# Mutating a minibinder against a Paenibacillus RusA endonuclease

The binder covers a helical surface that mixes hydrophobic and charged side chains, along with neighbouring strands and loops. The target is a RusA family crossover junction endodeoxyribonuclease from Paenibacillus, and the binder is a three-helix, 67-residue protein.

Target: MTDKSEVVFVYEEGQIFEIENSGYKAGNNPLFGKYHKTFNFAPVPYGSPARQAFKARIASELDVNYLLFGEVKVEVILYLSEQKRFETPELADLDNYAKLICDSIKGSEGLLIDDSQIQSLNISWIDTTEDPYFEINILGAPDEFVMKPLKLYEMPNNLFYPISSKTWTTEGINDTKQSLKPILEAIEKMTKNSHKFRHELRQKGFELSRAFFLSQGISPILPGFHKNRVIDGGFELVLKEQWKRL

Starting binder: SLILLFLFLVIFDEIYDENDDELFEKFVDISEKAYGKWRKKYKGSSYRGKREFRKIIAKEFARDFFR

Predicted complex (target, then binder):
Amino acid sequence: MTDKSEVVFVYEEGQIFEIENSGYKAGNNPLFGKYHKTFNFAPVPYGSPARQAFKARIASELDVNYLLFGEVKVEVILYLSEQKRFETPELADLDNYAKLICDSIKGSEGLLIDDSQIQSLNISWIDTTEDPYFEINILGAPDEFVMKPLKLYEMPNNLFYPISSKTWTTEGINDTKQSLKPILEAIEKMTKNSHKFRHELRQKGFELSRAFFLSQGISPILPGFHKNRVIDGGFELVLKEQWKRL
Amino acid sequence: SLILLFLFLVIFDEIYDENDDELFEKFVDISEKAYGKWRKKYKGSSYRGKREFRKIIAKEFARDFFR
Repeated sequence: MTDKSEVVFVYEEGQIFEIENSGYKAGNNPLFGKYHKTFNFAPVPYGSPARQAFKARIASELDVNYLLFGEVKVEVILYLSEQKRFETPELADLDNYAKLICDSIKGSEGLLIDDSQIQSLNISWIDTTEDPYFEINILGAPDEFVMKPLKLYEMPNNLFYPISSKTWTTEGINDTKQSLKPILEAIEKMTKNSHKFRHELRQKGFELSRAFFLSQGISPILPGFHKNRVIDGGFELVLKEQWKRL
Repeated sequence: SLILLFLFLVIFDEIYDENDDELFEKFVDISEKAYGKWRKKYKGSSYRGKREFRKIIAKEFARDFFR
């Protein structure tokens, strides 16, 4: 069991949140990589005919102006009747509830860019005699977020990288438009060099998993998101030929 | 720290040449040392294991490259 105090401490002076071991109650602050929400309606499994209505309701209730782009841990707590767990044919399928919830929080209107960011998934069934509901807790690394609206920029090897489109005053980060192209070129070069290093490690006889891991030392924080993971996510995709003209 | 990591990535981008065998071997040695230290500390740990690996490799790069 990981000591949650390492991740739960608040970094900004005026916004201190206390987090108990049993849940992530520190509020929804992406600077600390934390999200918690209780959804006061019944969870549904992936195969339900209510699937699309469920996705739409989650998207409308997430109430965030950012996406997390780093690796995350996700905890889902279902509050459902014990009777359903034992006396209906769908009770034992926690994975189907998890699948739909993970699908519901990804994409441009979600909280994650793609559910491939989920490095740990915990799902629990809590027997209740009250109306059904559920909780979602997400724990990521501090500062690994991008503000909405954002675009995904094409990088080598069919990867796309998220960059916020938001403009700020001089007290914020608002003058990045003139510096956007150099940032994109730096990301492109780091990605290329990481891939070349991995390739050379492979030629020296390193196993693929080890070569990939070692190459992550010289890559962007994430190596980007494969086109096939994000093409149907509702994002604006900016191709290489487009951003090279900036 | 994140500053050291960014400096390492910028410097690596400027100097990496896939045709320089001596430079390649130096980066392999740095990466292997960082991996050993990371493995001892985290034992295949959480989602943050790779982020900490990057910090360790940046420290080893600074130590070995600038002597």

Structures and outcomes alike are computed, so every verdict comes from prediction rather than experiment. Each variant is made from the best design so far and compared with it.

## Variant 1

What do S1M at the binder's N-terminus and Y16F in helix 1 do?

Result: Predicted affinity is far higher, and both mutations carry forward. Binder residue 16 loses its hydrogen bond to target Glu200 and its contact with Phe197, and now lies against Asn193 and Lys196. Binder Phe12 gains target Asn193 and Phe197, while residue 1 still makes no steady contact. Repacking of helix 1 may explain the gain, though neither mutation is isolated.

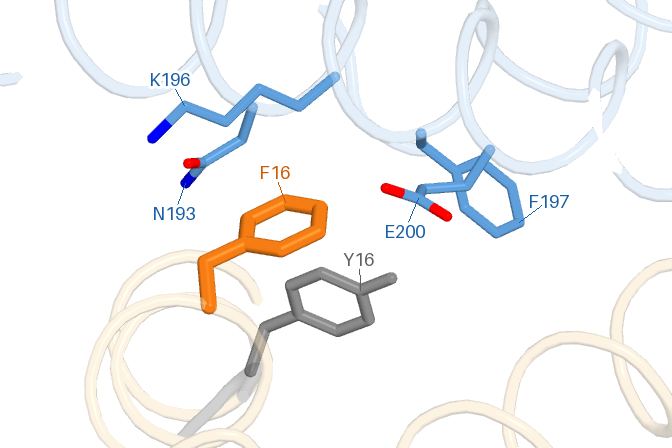
Y16F near target Asn193, Lys196, Phe197 and Glu200, with the old side chain gray, the new one orange and target residues blue. Only one of the repeated predictions is pictured each time, with dashes for its possible hydrogen bonds; the text counts only contacts that most of the models share.

## Variant 2

How do Y47I, in the loop before helix 3, and R51Y, in that helix, fare?

Result: The variant scores far below the best design so far. Binder Tyr47 had hydrogen-bonded to the backbone of target Lys73 and rested on Lys73 and Gln119, while binder Arg51 formed salt bridges with Asp143 and Glu144. The replacements lack the hydroxyl and the charge, but the model cannot place this variant reliably.

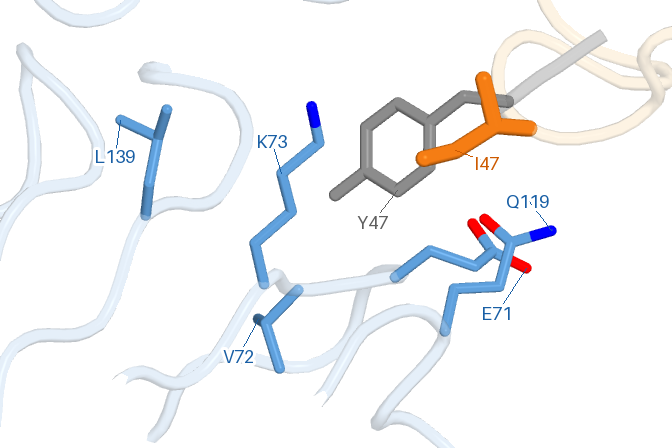
Y47I overlaid on the earlier pose, near target Glu71, Lys73 and Gln119.

## Variant 3

What if Y47I comes with D13T in helix 1?

Result: Predicted affinity is far lower. Neutral Thr13 cannot keep the binder's salt bridge to target Lys189, and Ile47 touches only target Glu71. Binder Arg48 also loses hydrogen bonds to target Glu71, Gln119 and Gly140, suggesting a loosened loop.

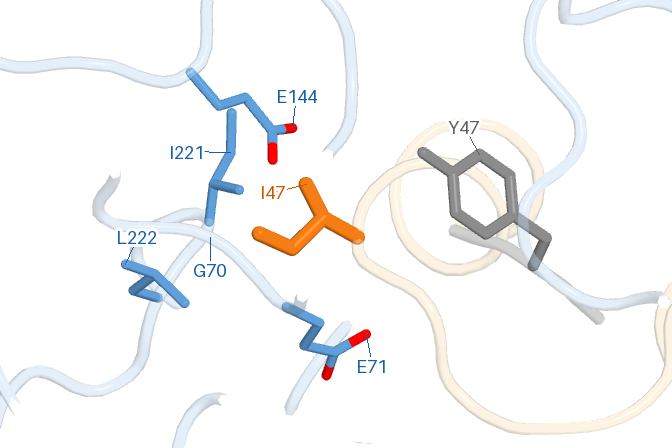
Y47I with target Glu71, Glu144 and Ile221.

## Variant 4

What follows from L5T and F12I in helix 1, plus G49F in helix 3?

Result: This scores far below the best design so far. Binder residue 5 loses its faint contacts, and the smaller Ile12 no longer reaches target Phe197. The bulky Phe49 meets target Phe213, but nearby binder Tyr47 loses its hydrogen bond, so either region could be responsible.

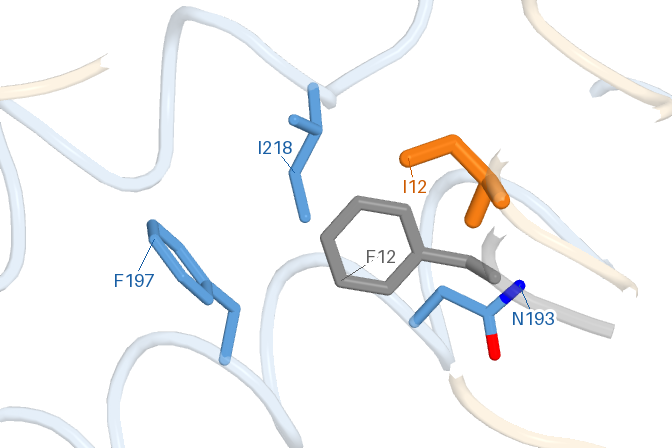
F12I beside target Asn193, Phe197 and Ile218.

## Variant 5

How does the binder respond to F6N and F16L in helix 1, with Y47L in the loop?

Result: Predicted affinity falls far, and the docking is uncertain. Binder Phe6 had no steady contact, whereas Phe16 lay against target Asn193 and Lys196. Leucine removes a ring there, and at 47 it also removes the hydroxyl suited to bonding with the target backbone.

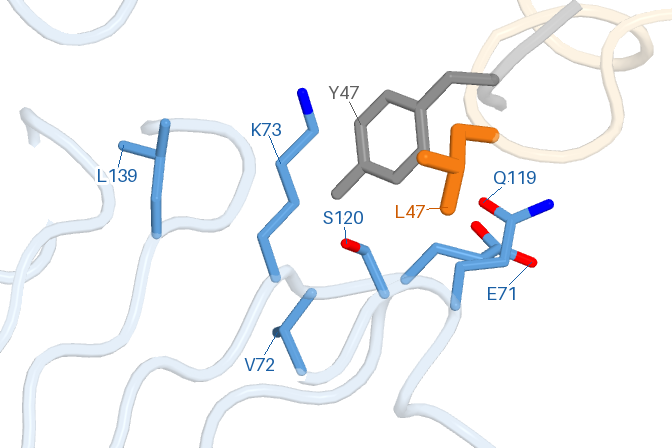
Y47L overlaid on the earlier pose, near target Lys73, Gln119 and Leu139.

## Variant 6

What about F27V in helix 2, with G44E and R48E in the loop?

Result: The variant scores far lower, with no dependable pose. Valine shortens a side chain that covered target Phe197 and Ile218, while binder Gly44 had no steady contact. R48E reverses a charge beside target Glu71, so repulsion is plausible.

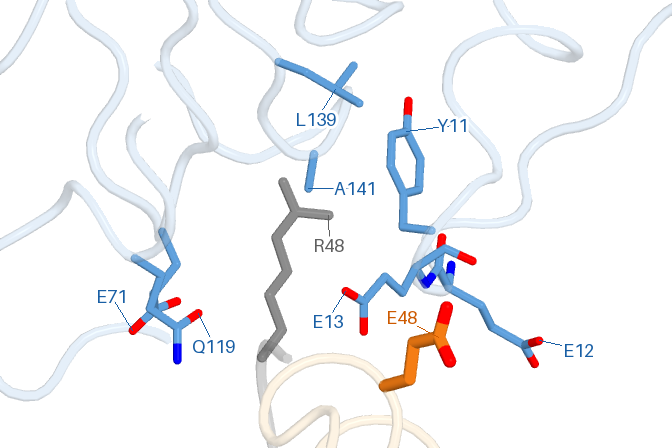
R48E overlaid on the earlier pose, near target Glu13, Glu71 and Gln119.

## Variant 7

How do the loop mutations G44S and Y47I compare?

Result: Predicted affinity is far below that of the best design so far. Binder residue 44 stays off the target. Ile47 touches target Lys73 but cannot hydrogen-bond as tyrosine did, and binder Arg48 loses its bonds to Glu71, Gln119 and Gly140. Removing tyrosine is the likelier cause, though glycine may help shape the loop.

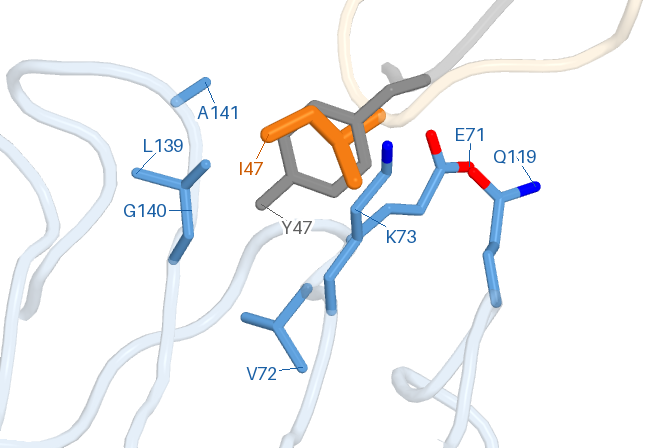
Y47I among target Glu71, Lys73, Gln119 and Leu139.

## Variant 8

What do E32P and Y42R in helix 2 do alongside R48T?

Result: The combination scores far below the best design so far and cannot be placed confidently. Binder Glu32 had touched target Phe206 and paired with Arg210; proline removes that charge and may kink the helix. Threonine lacks the reach of binder Arg48, while Tyr42 had no steady contact to lose.

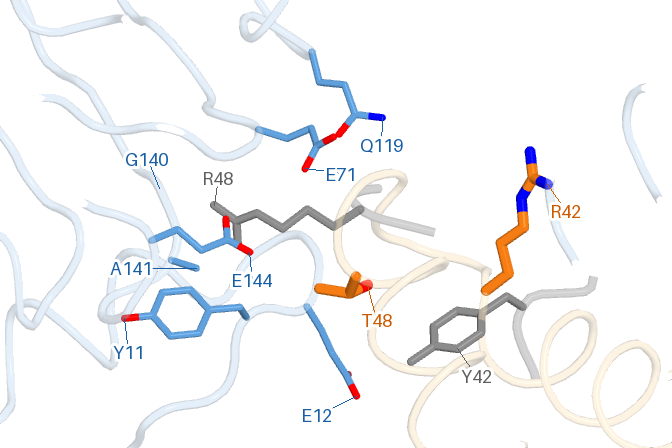
R48T and Y42R overlaid on the earlier pose, near target Glu71, Gln119 and Glu144.

## Variant 9

What happens with L9A in helix 1 and Y47I?

Result: Predicted affinity is far lower, and no reliable pose emerges. Alanine trims a side chain that lay on target Lys189 and Met190. Every Y47I variant so far has fared badly, so the cost of L9A itself is unclear.

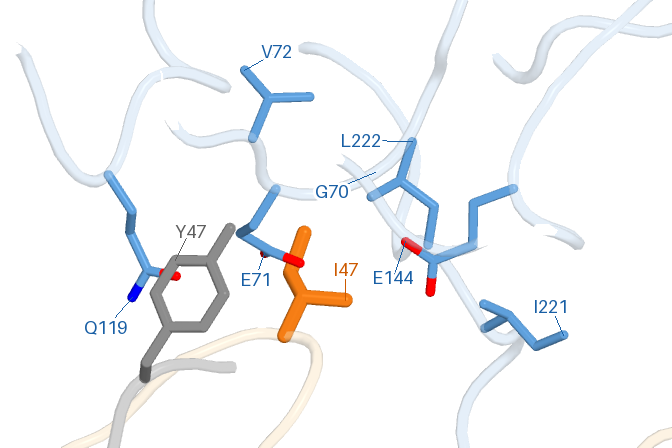
Y47I overlaid on the earlier pose, near target Glu71, Gln119 and Glu144.

## Variant 10

What is the effect of E32Q in helix 2 and K50L in helix 3?

Result: The pair scores far below the best design so far. Binder Gln32 trades the salt bridge with target Arg210 for a hydrogen bond, and Leu50 still touches target Gln216. These local changes seem too small to explain the drop, but binder Tyr47 and Arg48 also lose hydrogen bonds.

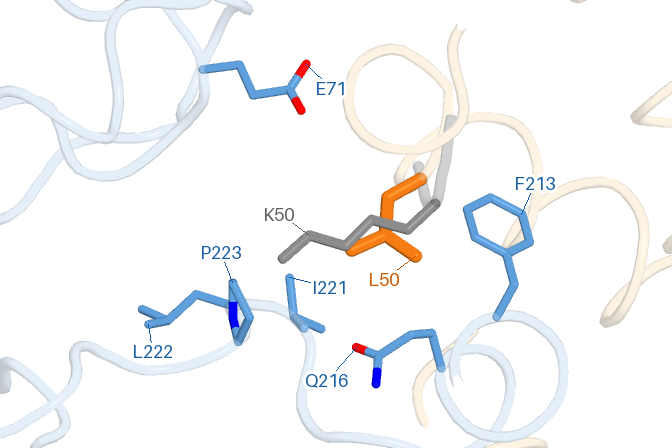
K50L near target Glu71, Phe213 and Gln216.

## Variant 11

How do W38F in helix 2 and R54K in helix 3 perform?

Result: Predicted affinity drops far. Binder Phe38 keeps target Phe213. Lys54 still bonds to target Gln216 and Ser219 but misses the Pro220 backbone, perhaps because lysine offers fewer donors than arginine. Binder Tyr47 and Arg48 lose hydrogen bonds too.

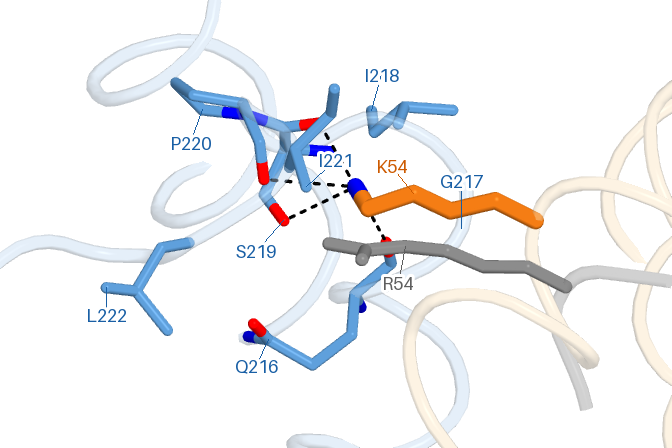
R54K beside target Gln216, Ser219, Pro220 and Ile221.

## Variant 12

What comes of F8M in helix 1 and Y47K?

Result: This variant scores far lower. Binder Met8 keeps target Ile218. Lys47 leaves target Lys73 and Gln119 for Glu71, Ile221 and a salt bridge with Glu144, while binder Arg48 loses hydrogen bonds. The new contacts apparently cannot replace the original loop arrangement.

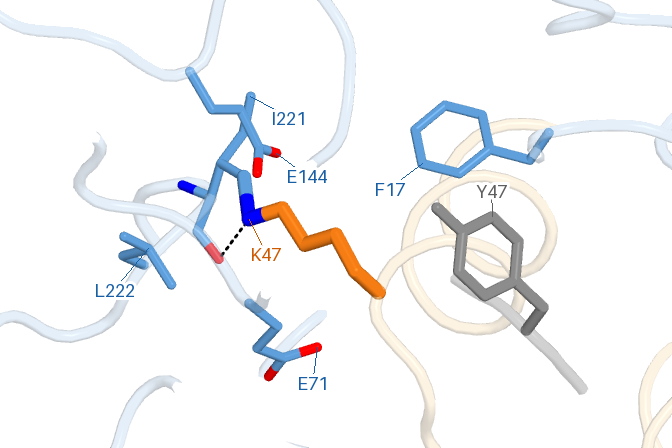
Y47K with target Glu71, Glu144 and Ile221.

## Variant 13

How do S31M and K41D in helix 2 fare with F53Y in helix 3?

Result: Predicted affinity is far lower, and the pose is unreliable. Binder Ser31 had only grazed target Phe197 and Leu214, and Lys41 had no steady contact. Binder Phe53 sat on target Phe213, Leu214 and Gly217, a nonpolar patch that may not suit a hydroxyl.

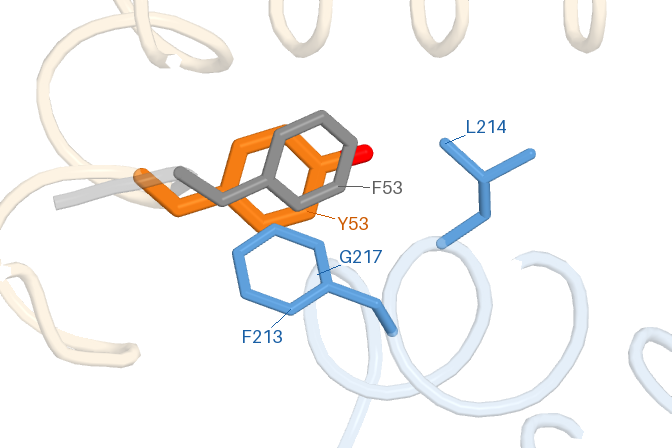
F53Y beside target Phe213, Leu214 and Gly217.

## Variant 14

What do F6W in helix 1, S31M in helix 2 and R51Y in helix 3 do together?

Result: The variant scores above the best design so far, and all three mutations carry forward. Binder Met31 now rests against target Phe197 and Leu214, plausibly filling space that serine left, while Trp6 makes no steady contact. Binder Tyr51 gives up its salt bridges, but Arg48 picks up target Glu144. Binder Met1 reaches target Ile221, and Glu32 loses its pairing with Arg210. No mutation earns sole credit, but S31M and R51Y are evidently tolerated here.

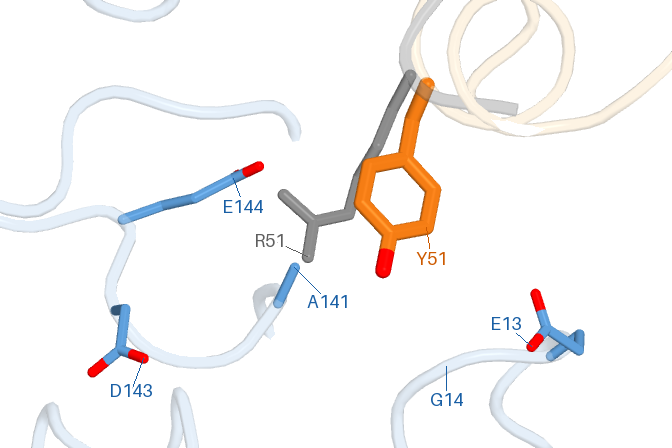
R51Y near target Ala141, Asp143 and Glu144.

## Variant 15

What follows from F16Y in helix 1 and Y35R in helix 2?

Result: Predicted affinity is far lower, with no trustworthy pose. F16Y restores the starting residue beside target Asn193 and Lys196. Binder Tyr35 had covered target Arg210, Phe213 and Leu214, so arginine removes a ring and may add repulsion.

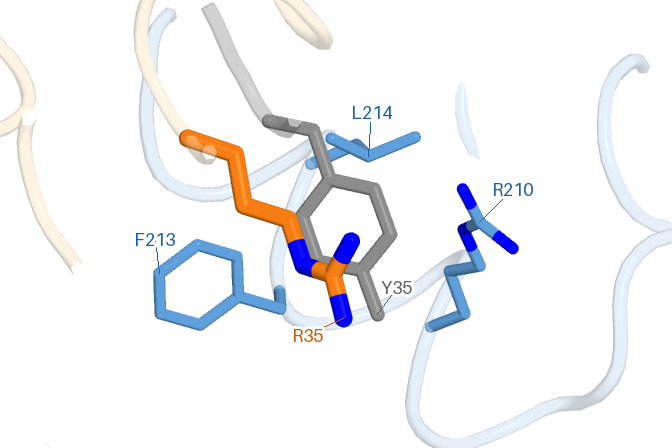
Y35R beside target Arg210, Phe213 and Leu214.

## Variant 16

How do D13T in helix 1 and F53Y in helix 3 combine?

Result: They score far below the best design so far. Binder Thr13 forfeits the salt bridge to target Lys189, Tyr53 shifts from target Leu214 toward Gly217, and binder Arg48 loses its bonds to Gln119 and Glu144. Both mutations appeared in earlier losses, but neither is tested alone.

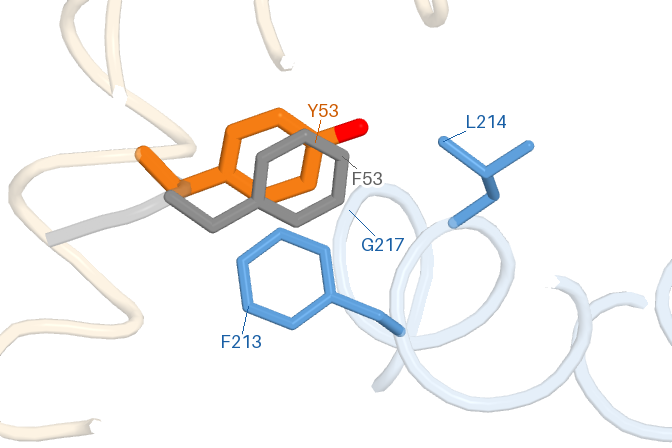
F53Y against target Phe213, Leu214 and Gly217.

## Variant 17

What about M1E at the N-terminus and L9I in helix 1?

Result: Predicted affinity is far lower. Charged Glu1 leaves hydrophobic target Ile221, while binder Ile9 keeps target Lys189 and Met190 and adds Ala186. Binder Phe16, Met31 and Tyr47 each lose some packing, suggesting a wider shift.

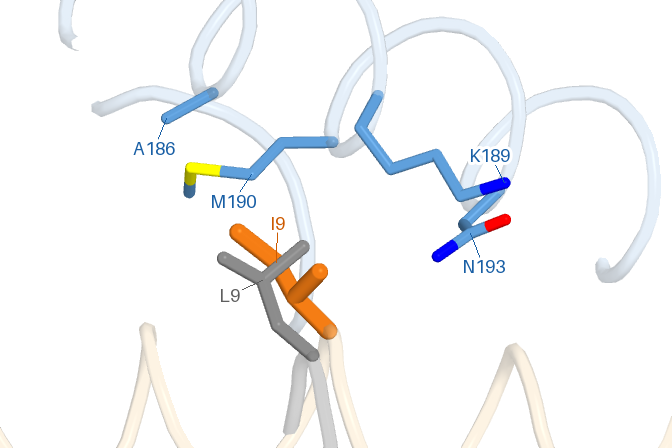
L9I among target Ala186, Lys189, Met190 and Asn193.

## Variant 18

What do E32Y and Y35Q, both in helix 2, do?

Result: The variant scores far below the best design so far, and its placement is uncertain. Tyrosine adds bulk where binder Glu32 touched target Phe206. Polar glutamine replaces the ring covering target Arg210, Phe213 and Leu214, a loss shared with Y35R and a plausible cause.

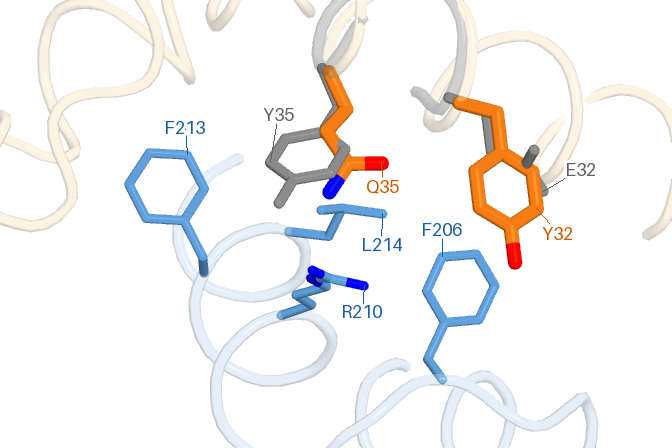
Y35Q and E32Y overlaid on the earlier pose, near target Phe206, Arg210, Phe213 and Leu214.

## What this target wants

The best design is variant 14, carrying S1M, F6W, Y16F, S31M and R51Y. Its predicted affinity is far higher than the starting binder's, and its interface is modelled confidently.

Final binder: MLILLWLFLVIFDEIFDENDDELFEKFVDIMEKAYGKWRKKYKGSSYRGKYEFRKIIAKEFARDFFR

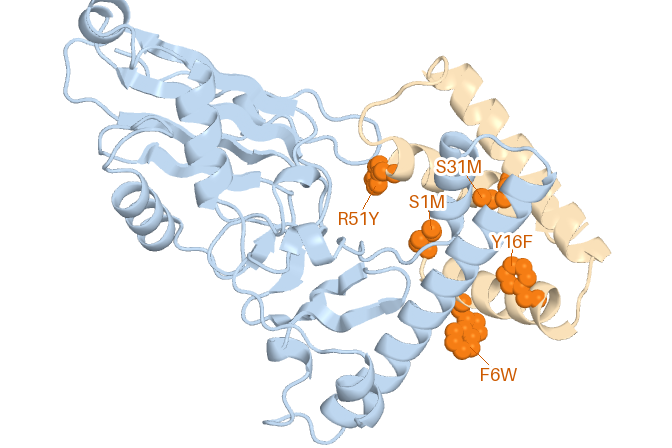
The final complex, with the target pale blue, the binder pale orange and the mutated side chains as orange spheres.

Because mutations always come in groups, preferences at single positions remain inferences. The predictions favor hydrophobic cover for target Phe197, Phe213, Leu214 and Ile218, supplied by binder Phe12, Phe27, Met31, Tyr35, Trp38 and Phe53. Along helix 1, they favor binder Phe16 against target Asn193 and Lys196, Leu9 on Met190, and acidic Asp13 opposite Lys189.

At the polar end, they favor binder Tyr47 bonding to the target Lys73 backbone, Arg48 reaching Glu71, Gln119 and Glu144, and Arg54 bonding to Gln216, Ser219 and Pro220. Binder position 51 can do without its charge.

The predictions argue against replacing binder Tyr35, Tyr47 or Arg48, shrinking the hydrophobic side chains that meet the target, or adding a hydroxyl at 53. Mutations outside the loop also deserve a check, since several low-scoring variants disturb its hydrogen bonds without changing its sequence.